# Fitting a helical minibinder to LpqH

The surface covered by this binder was made mostly of strands, where small polar side chains lay among hydrophobic ones, with charged residues and loops nearby. It belonged to lipoprotein LpqH from Corynebacterium. Every structure and binding effect described here was computed, not measured.

The target sequence: MTTSTFTRIIATGIALSCALSGCTKQEATGNQEEASQATASAIPHNATQQQESTGSAYLNGYQILPAGTHAVCSTFGETRTVIIGDMPSKNAASFIMDGRGVRALSIADAEDSVEFTEYTVPVQVTHENGILTVSGQAEGTRMLSGKSQLLPMTFVVSVACP

The starting binder, 93 residues long: DVHLRAVFFQLQVNARAEARLTGNPDVARMLKKIKEAEKAAAAADDKGALRILEELKKELNEKFGGDPEYKKFVEMANVLLDIGIEHLRKKMQ

Modelled complex:
């Protein structure tokens, strides 16, 4: 969608869809499971828990995803899955980890990417005050002018994730 | 299903980067199939998504598995495909 077109939308405020009775209906969307808070309590406590949140990412010391970037965090058992950014064609960070470490991670900007799997890269993990941070150094790929080269890159990824 | 979304997200980043770098139409076609699997999963067609991922894994290894220029692409994609396949199989029982 073109950004210029939704300028009008702001004026409508579609608030009518949600403002009133709490948009009882479609508003249950997101975690359409809002109503299911009660029903979800019947689910084993190792069930999948998903949260919209925010995060940030640094690649080679440069902040490629600013603080407050939209993120999603999901926990199932010991597995924690994170996506920061909404579009894989732009600056993006995502990882899947568990008690052994990072099973898969991908962090990219326009020129550089770090991707690794299978716990092959040792990472530092902190989880304090609801902020999960994964950092380390790994071989990355730099793509400039149609050429690629492999070089060590540093990364720091943070996400609000209970 | 954030776990599958992360798998598809990372598969797309990997394949798009490789398609840009190489211009290889087979990689571009694989990127299209990744998006088809994502669409199937979003429509709750887990069997369709699983079938496409299994097909992608076979094609990936047949076309690129012995090619050193695609080594990193293949390694990353294989693990992501395995994660997605494992997840879908578990979800379906």
């Amino acid at each position: 969608m073109t950004t210029s077109t939704f300028t009008r939308i702001i004026a409508t405020g579609i608030a009518l869809s949600c403002a009133l009775s709490g948009c009882t209906k479609q508003e249950a969307t997101g975690n359409q499971e809002e109503a299911s808070q009660a029903t979800a309590s019947a689910i084993p406590h190792n069930a999948t828990q998903q949260q919209e949140s925010t995060g940030s990412a640094y690649l080679n010391g440069y902040q490629i995803l600013p603080a407050g970037t939209h993120a999603v965090c999901s926990t199932f058992g010991e597995t924690r899955t994170v996506i920061i950014g909404d579009m894989p064609s732009k600056n993006a960070a995502s990882f899947i980890m568990d008690g052994r470490g990072v099973r898969a991670l991908s962090i990219a900007d326009a020129e550089d990417s770090v991707e690794f799997t299978e716990y092959t890269v040792p990472v530092q993990v902190t989880h304090e005050n609801g902020i999960l941070t994964v950092s380390g150094q790994a071989e990355g790929t730099r793509m400039l002018s149609g050429k690629s080269q492999l070089l060590p890159m540093t990364f720091v990824v943070s996400v609000a994730c209970p | 299903d954030v776990h599958l979304r992360a798998v598809f997200f990372q598969l797309q980043v990997n394949a798009r980067a490789e398609a840009r770098l190489t211009g290889n139409p087979d990689v571009a076609r694989m990127l299209k199939k990744i998006k088809e699997a994502e669409k199937a999963a979003a429509a709750a067609d887990d069997k369709g998504a699983l079938r496409i991922l299994e097909e992608l894994k076979k094609e990936l290894n047949e076309k690129f598995g012995g090619d050193p220029e695609y080594k990193k692409f293949v390694e990353m994609a294989n693990v992501l495909l395995d994660i997605g396949i494992e997840h879908l199989r578990k979800k379906m029982q």

The binder met this surface mainly through its first and fourth helices. Each variant was made from the baseline, the best design up to that point.

## 1. Positions 2 and 9

Changing V to M at position 2 and F to Y at position 9 left predicted affinity about the same. Methionine reached farther, to target V82 and I83. Tyrosine kept the ring's contacts and added hydrogen bonds to the backbone of target I84 and A93. These extra contacts brought no clear benefit, so the baseline stood.

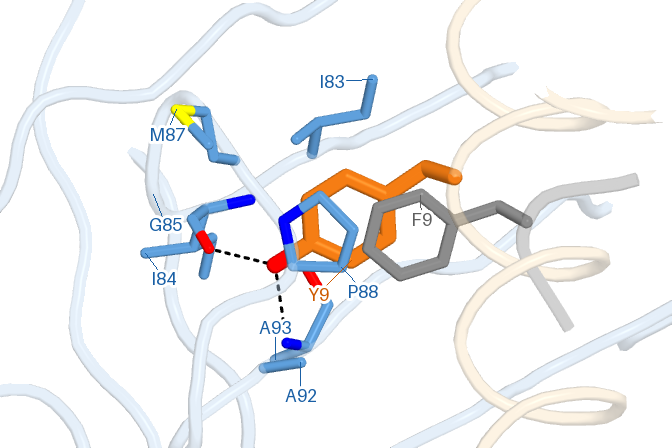
F to Y at position 9, with the old side chain gray, the new orange, and target residues including I84, M87 and A93 blue. In every panel, a dashed line is a polar contact in that particular model; the text follows the consensus of the predictions, so the two can differ.

## 2. Positions 75 and 76

E to R at position 75 with M to Y at position 76 was computed to be roughly neutral. On the fourth helix, glutamate had only grazed target T117, whereas arginine formed a salt bridge with target E118. Tyrosine, like methionine, covered target E115, F116 and T117. Neither mutation was kept.

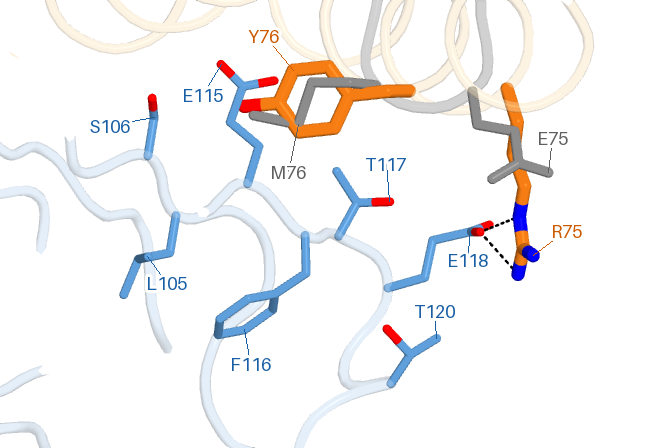
E to R at position 75 and M to Y at position 76, beside target E115 through E118.

## 3. Position 10

Q to Y at position 10 was expected to reduce affinity. Both side chains hydrogen-bonded to target S94 from the first helix, and tyrosine added backbone bonds while trading target L105 for I96. However, binder V13 and R16 lost the target loop at P88 and S89, perhaps the cost of accommodating a rigid ring.

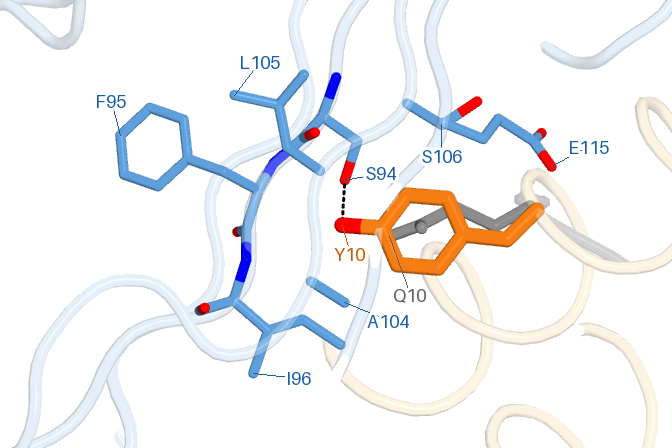
Q to Y at position 10, near target S94, I96 and S106.

## 4. Position 6

With A to W at position 6, the modelled interface deteriorated sharply. Alanine had nestled against target I83 and I96. Tryptophan reached additional residues, including target S94, but binder F9 and Q10 lost their packing against that serine. The large ring probably crowded its neighbours.

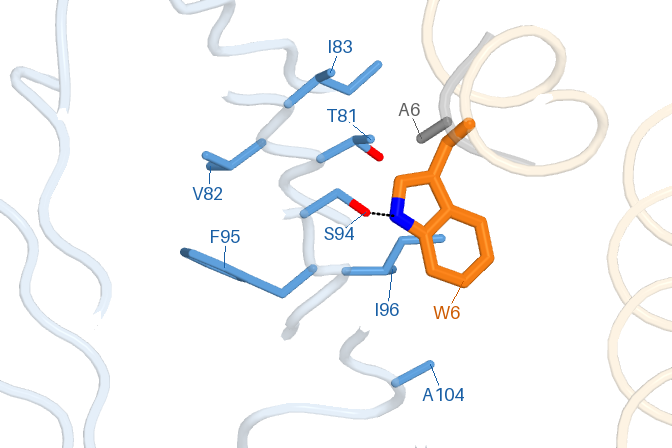
A to W at position 6, among target I83, S94 and I96.

## 5. Position 2

V to Y at position 2 was computed to be unfavorable. From the binder's opening loop, valine had touched target Q50, V72, S74 and T81. Tyrosine lost the threonine, suggesting a poorer fit for a flat ring, and binder L21 parted from target S148.

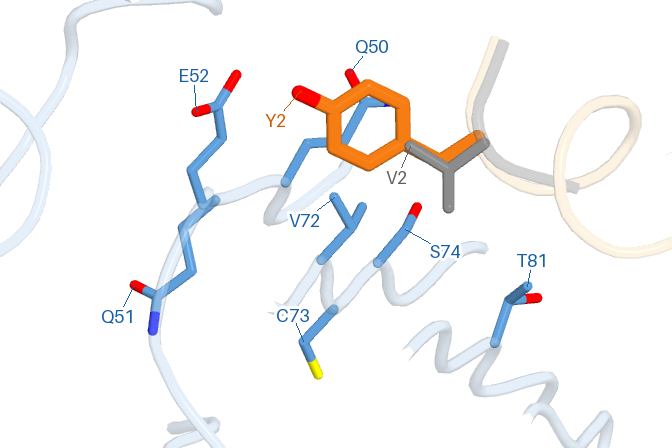
V to Y at position 2, near target Q50, V72, S74 and T81.

## 6. Positions 6 and 12

A to Y at position 6 with Q to I at position 12 was expected to reduce affinity greatly. Tyrosine spread beyond alanine's site to target T81, S94 and F95, while isoleucine lost glutamine's contact with target P88. The binder shifted, and its F9 and Q10 again lost packing against target S94.

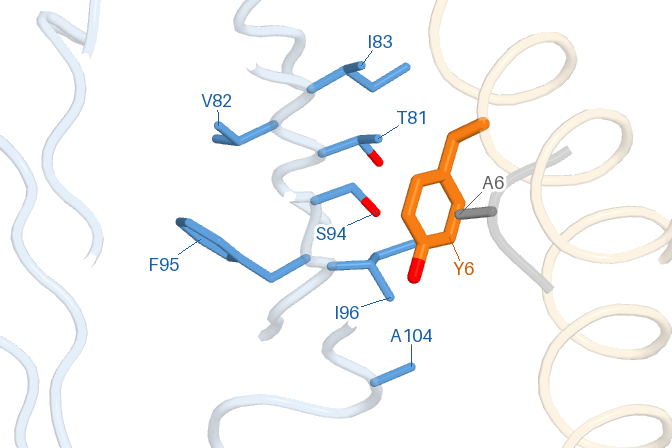
A to Y at position 6, among target T81, I83, S94 and I96.

## 7. Position 6

The modelled interface deteriorated with A to L at position 6. Leucine added target T81, S94 and F95 to alanine's contacts, but binder Q10 no longer rested against target S94 and L105. Even this moderate bulk seemed excessive. The starting design remained the baseline.

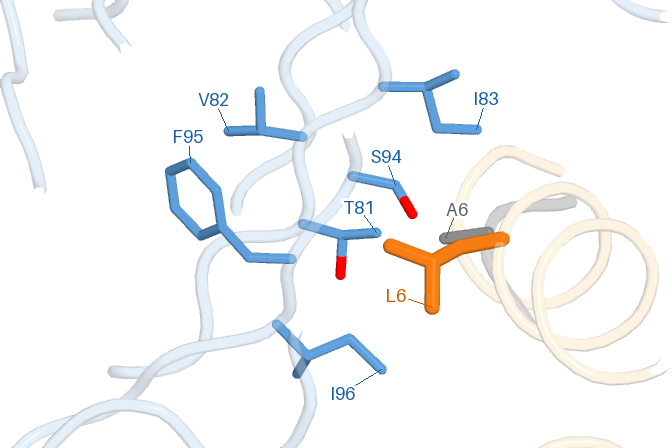
A to L at position 6, beside target I83, S94 and I96.

## 8. Position 16

R to Y at position 16 was expected to enhance affinity. Arginine had leaned on target S89; tyrosine met target M143 in another loop, and methionine generally pairs well with aromatic rings. The whole binder also shifted, its H3 gaining a hydrogen bond to target S74, so the benefit may have extended beyond one contact. This variant became the baseline.

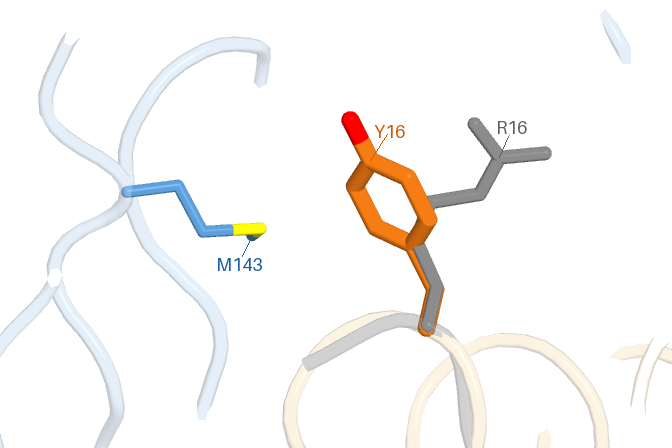
R to Y at position 16 near target M143, with the old binder overlaid on the new pose.

## 9. Positions 6 and 10

A to M at position 6 with Q to T at position 10 was computed to be strongly unfavorable. In the baseline, alanine sat against target I83 and I96, and glutamine hydrogen-bonded to target S94, S106 and the L105 backbone. The variant could not be placed reliably, leaving no new contacts to explain the result.

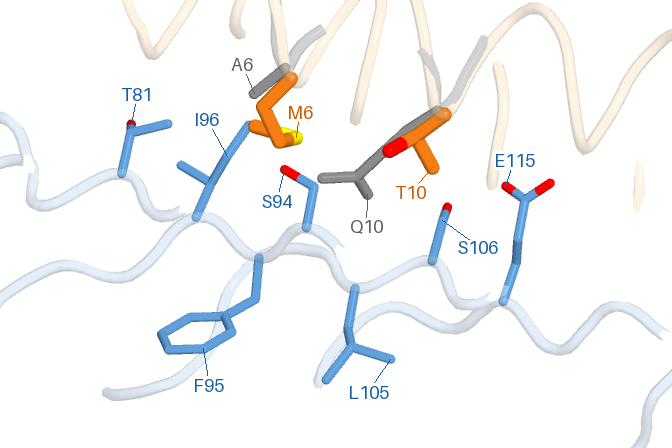
A to M at position 6 and Q to T at position 10, overlaid on the earlier pose near target S94, I96 and S106.

## 10. Positions 10 and 41

After Q to N at position 10 and A to W at position 41, the modelled interface deteriorated severely. The shorter amide kept hydrogen bonds to target S94 and S106 but lost glutamine's packing and backbone bond, and the binder moved. Position 41, on the second helix, had no lasting target contact in either design, although an indirect effect remained possible.

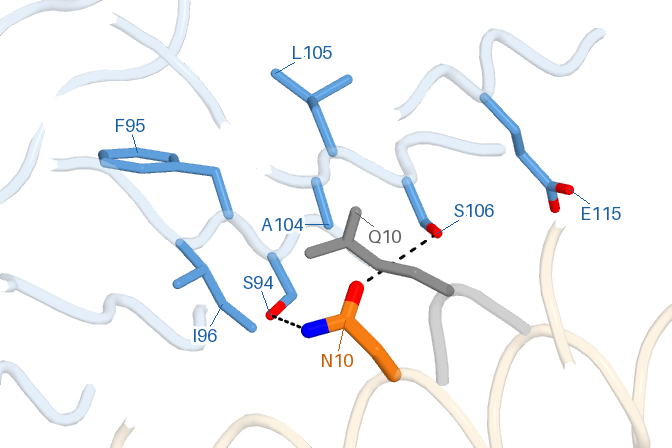
Q to N at position 10, near target S94, L105 and S106.

## 11. Positions 2 and 72

V to N at position 2 with K to N at position 72 was expected to reduce affinity substantially. The first mutation gave up target Q50 and I83; the second removed a salt bridge and backbone hydrogen bond with target E139. The pose shifted, and either loss could have contributed.

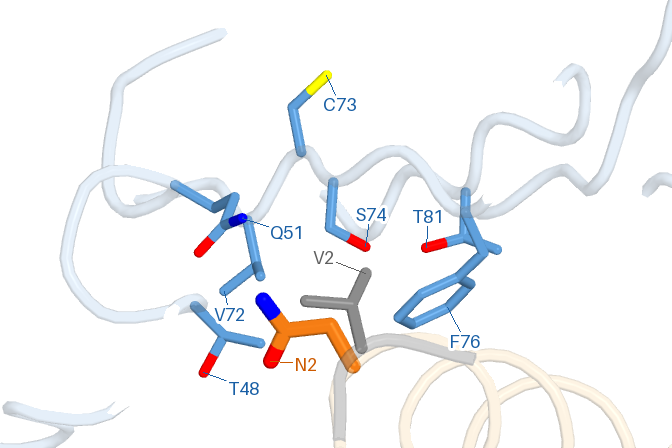
V to N at position 2 near target V72 and S74, with the old binder overlaid on the new pose.

## 12. Position 79

V to T at position 79 left the modelled interface about as good as before. Threonine, similar to valine in shape, kept the fourth helix's contact with target T117 and hydrogen-bonded to target E118. That bond may merely have replaced bonds to water. The baseline retained valine.

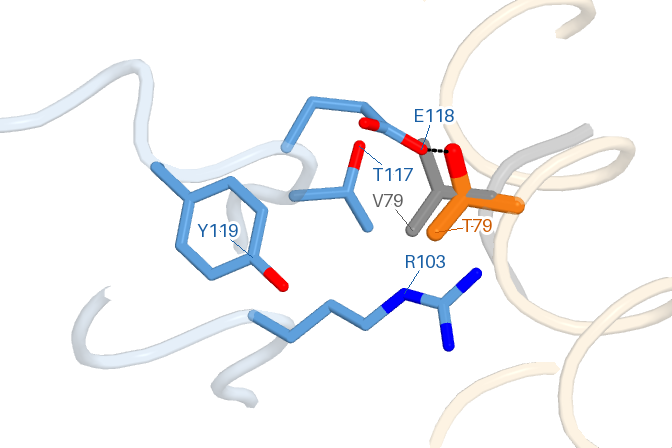
V to T at position 79, beside target T117 and E118.

## 13. Positions 9 and 21

F to T at position 9 with L to H at position 21 was computed to be highly unfavorable. Phenylalanine had covered target M87, A92, A93, S94 and S106, whereas threonine scarcely reached the surface. Histidine exchanged leucine's patch, target T141, S148, Q149 and L150, for M143. The binder shifted, apparently deprived of hydrophobic support at both sites.

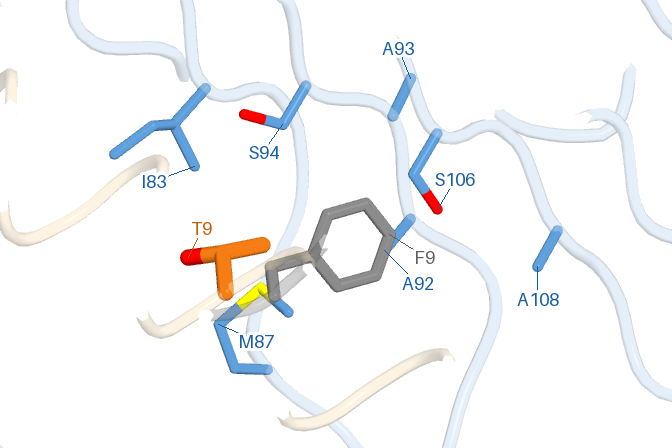
F to T at position 9, near target M87, A92 and S94.

## 14. Positions 3 and 6

With H to Y at position 3 and A to L at position 6, the modelled interface deteriorated greatly. Tyrosine only brushed the target, losing histidine's hydrogen bonds to target S74 and T81. In the shifted pose, leucine touched target T81 and I83 but missed I96. Leucine had already been unfavorable alone, so tyrosine's share was uncertain.

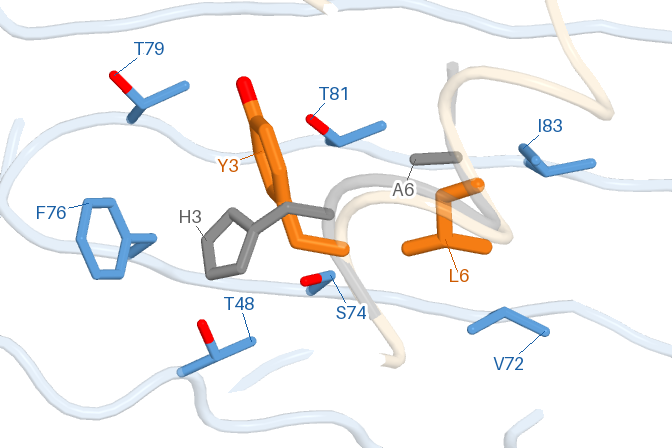
H to Y at position 3 and A to L at position 6 near target S74, T81 and I83, with the old binder overlaid on the new pose.

## 15. Positions 16 and 17

Y to W at position 16 with A to N at position 17 was expected to reduce affinity. Tryptophan lost tyrosine's hold on target M143. Asparagine replaced alanine's contact with target T141 by hydrogen bonds to target S113 and E115, while binder Q10 lost its bond to target S106. The new polar contacts apparently did not compensate.

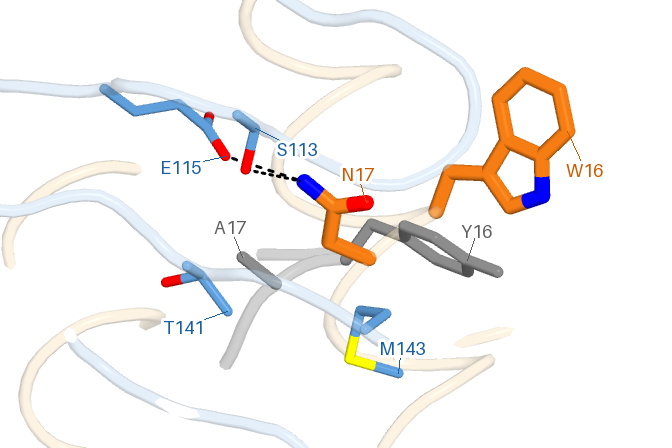
Y to W at position 16 and A to N at position 17, near target S113, E115, T141 and M143.

## 16. Positions 7 and 10

V to Y at position 7 with Q to G at position 10 was computed to be very unfavorable. Valine had skimmed target I96, but neither new residue held a contact, and the binder moved. Glycine removed glutamine's interactions and may also have loosened the helix.

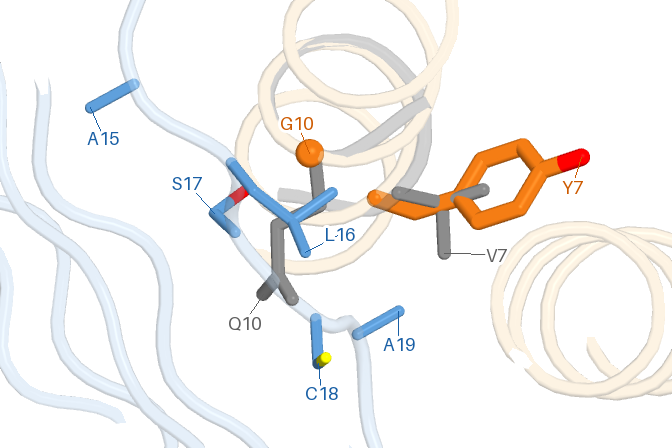
V to Y at position 7 and Q to G at position 10, shown with target A15 through A19 and the old binder overlaid on the new pose.

## 17. Positions 10 and 76

With Q to M at position 10 and M to K at position 76, the modelled interface improved. At position 10, methionine gave up glutamine's hydrogen bonds but kept its packing and added target F95 and I96. At position 76, lysine lost target F116 but stayed against T117 and E115, whose negative charge plausibly suited it. Neither mutation was tried alone, and both entered the baseline.

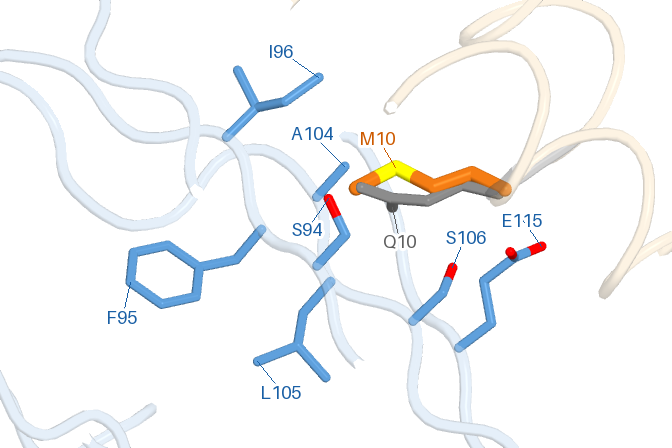
Q to M at position 10, among target S94, F95, I96 and L105.

## What this target wanted

The best design came from variant 17 and carried R to Y at position 16, Q to M at position 10 and M to K at position 76. Its interface was modelled with confidence and computed to be far more favorable than the starting one.

Its sequence: DVHLRAVFFMLQVNAYAEARLTGNPDVARMLKKIKEAEKAAAAADDKGALRILEELKKELNEKFGGDPEYKKFVEKANVLLDIGIEHLRKKMQ

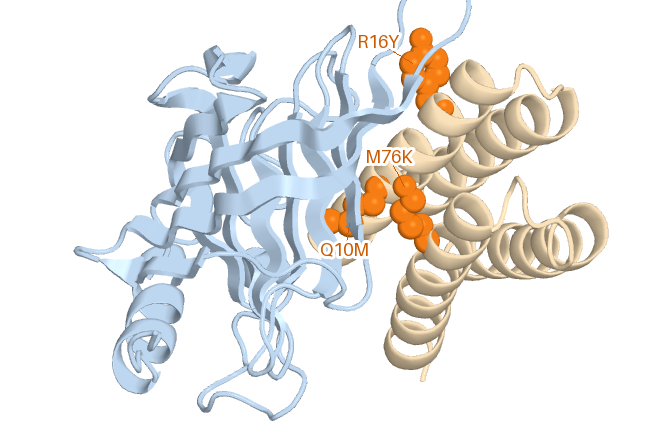
The final complex, with the target pale blue, the binder pale orange and the mutated side chains as orange spheres.

The predictions favored a first helix lying close against the target's strands. That meant alanine at binder position 6, an aromatic ring at 9, and a long, flexible side chain at 10, methionine in the best design. At one end, binder V2 and H3 met the region around target T81. At the other, binder Y16 touched target M143, and binder L21 covered the patch around target L150. On the fourth helix, the favored design placed K72 and K76 beside target E139 and E115, respectively.

The predictions argued against enlarging binder position 6 or placing tyrosine at 2 or 10. Shortening 9 or 10 also looked costly, although that evidence came only from paired mutations. Overall, they favored preserving close packing along the helix over simply adding hydrogen bonds.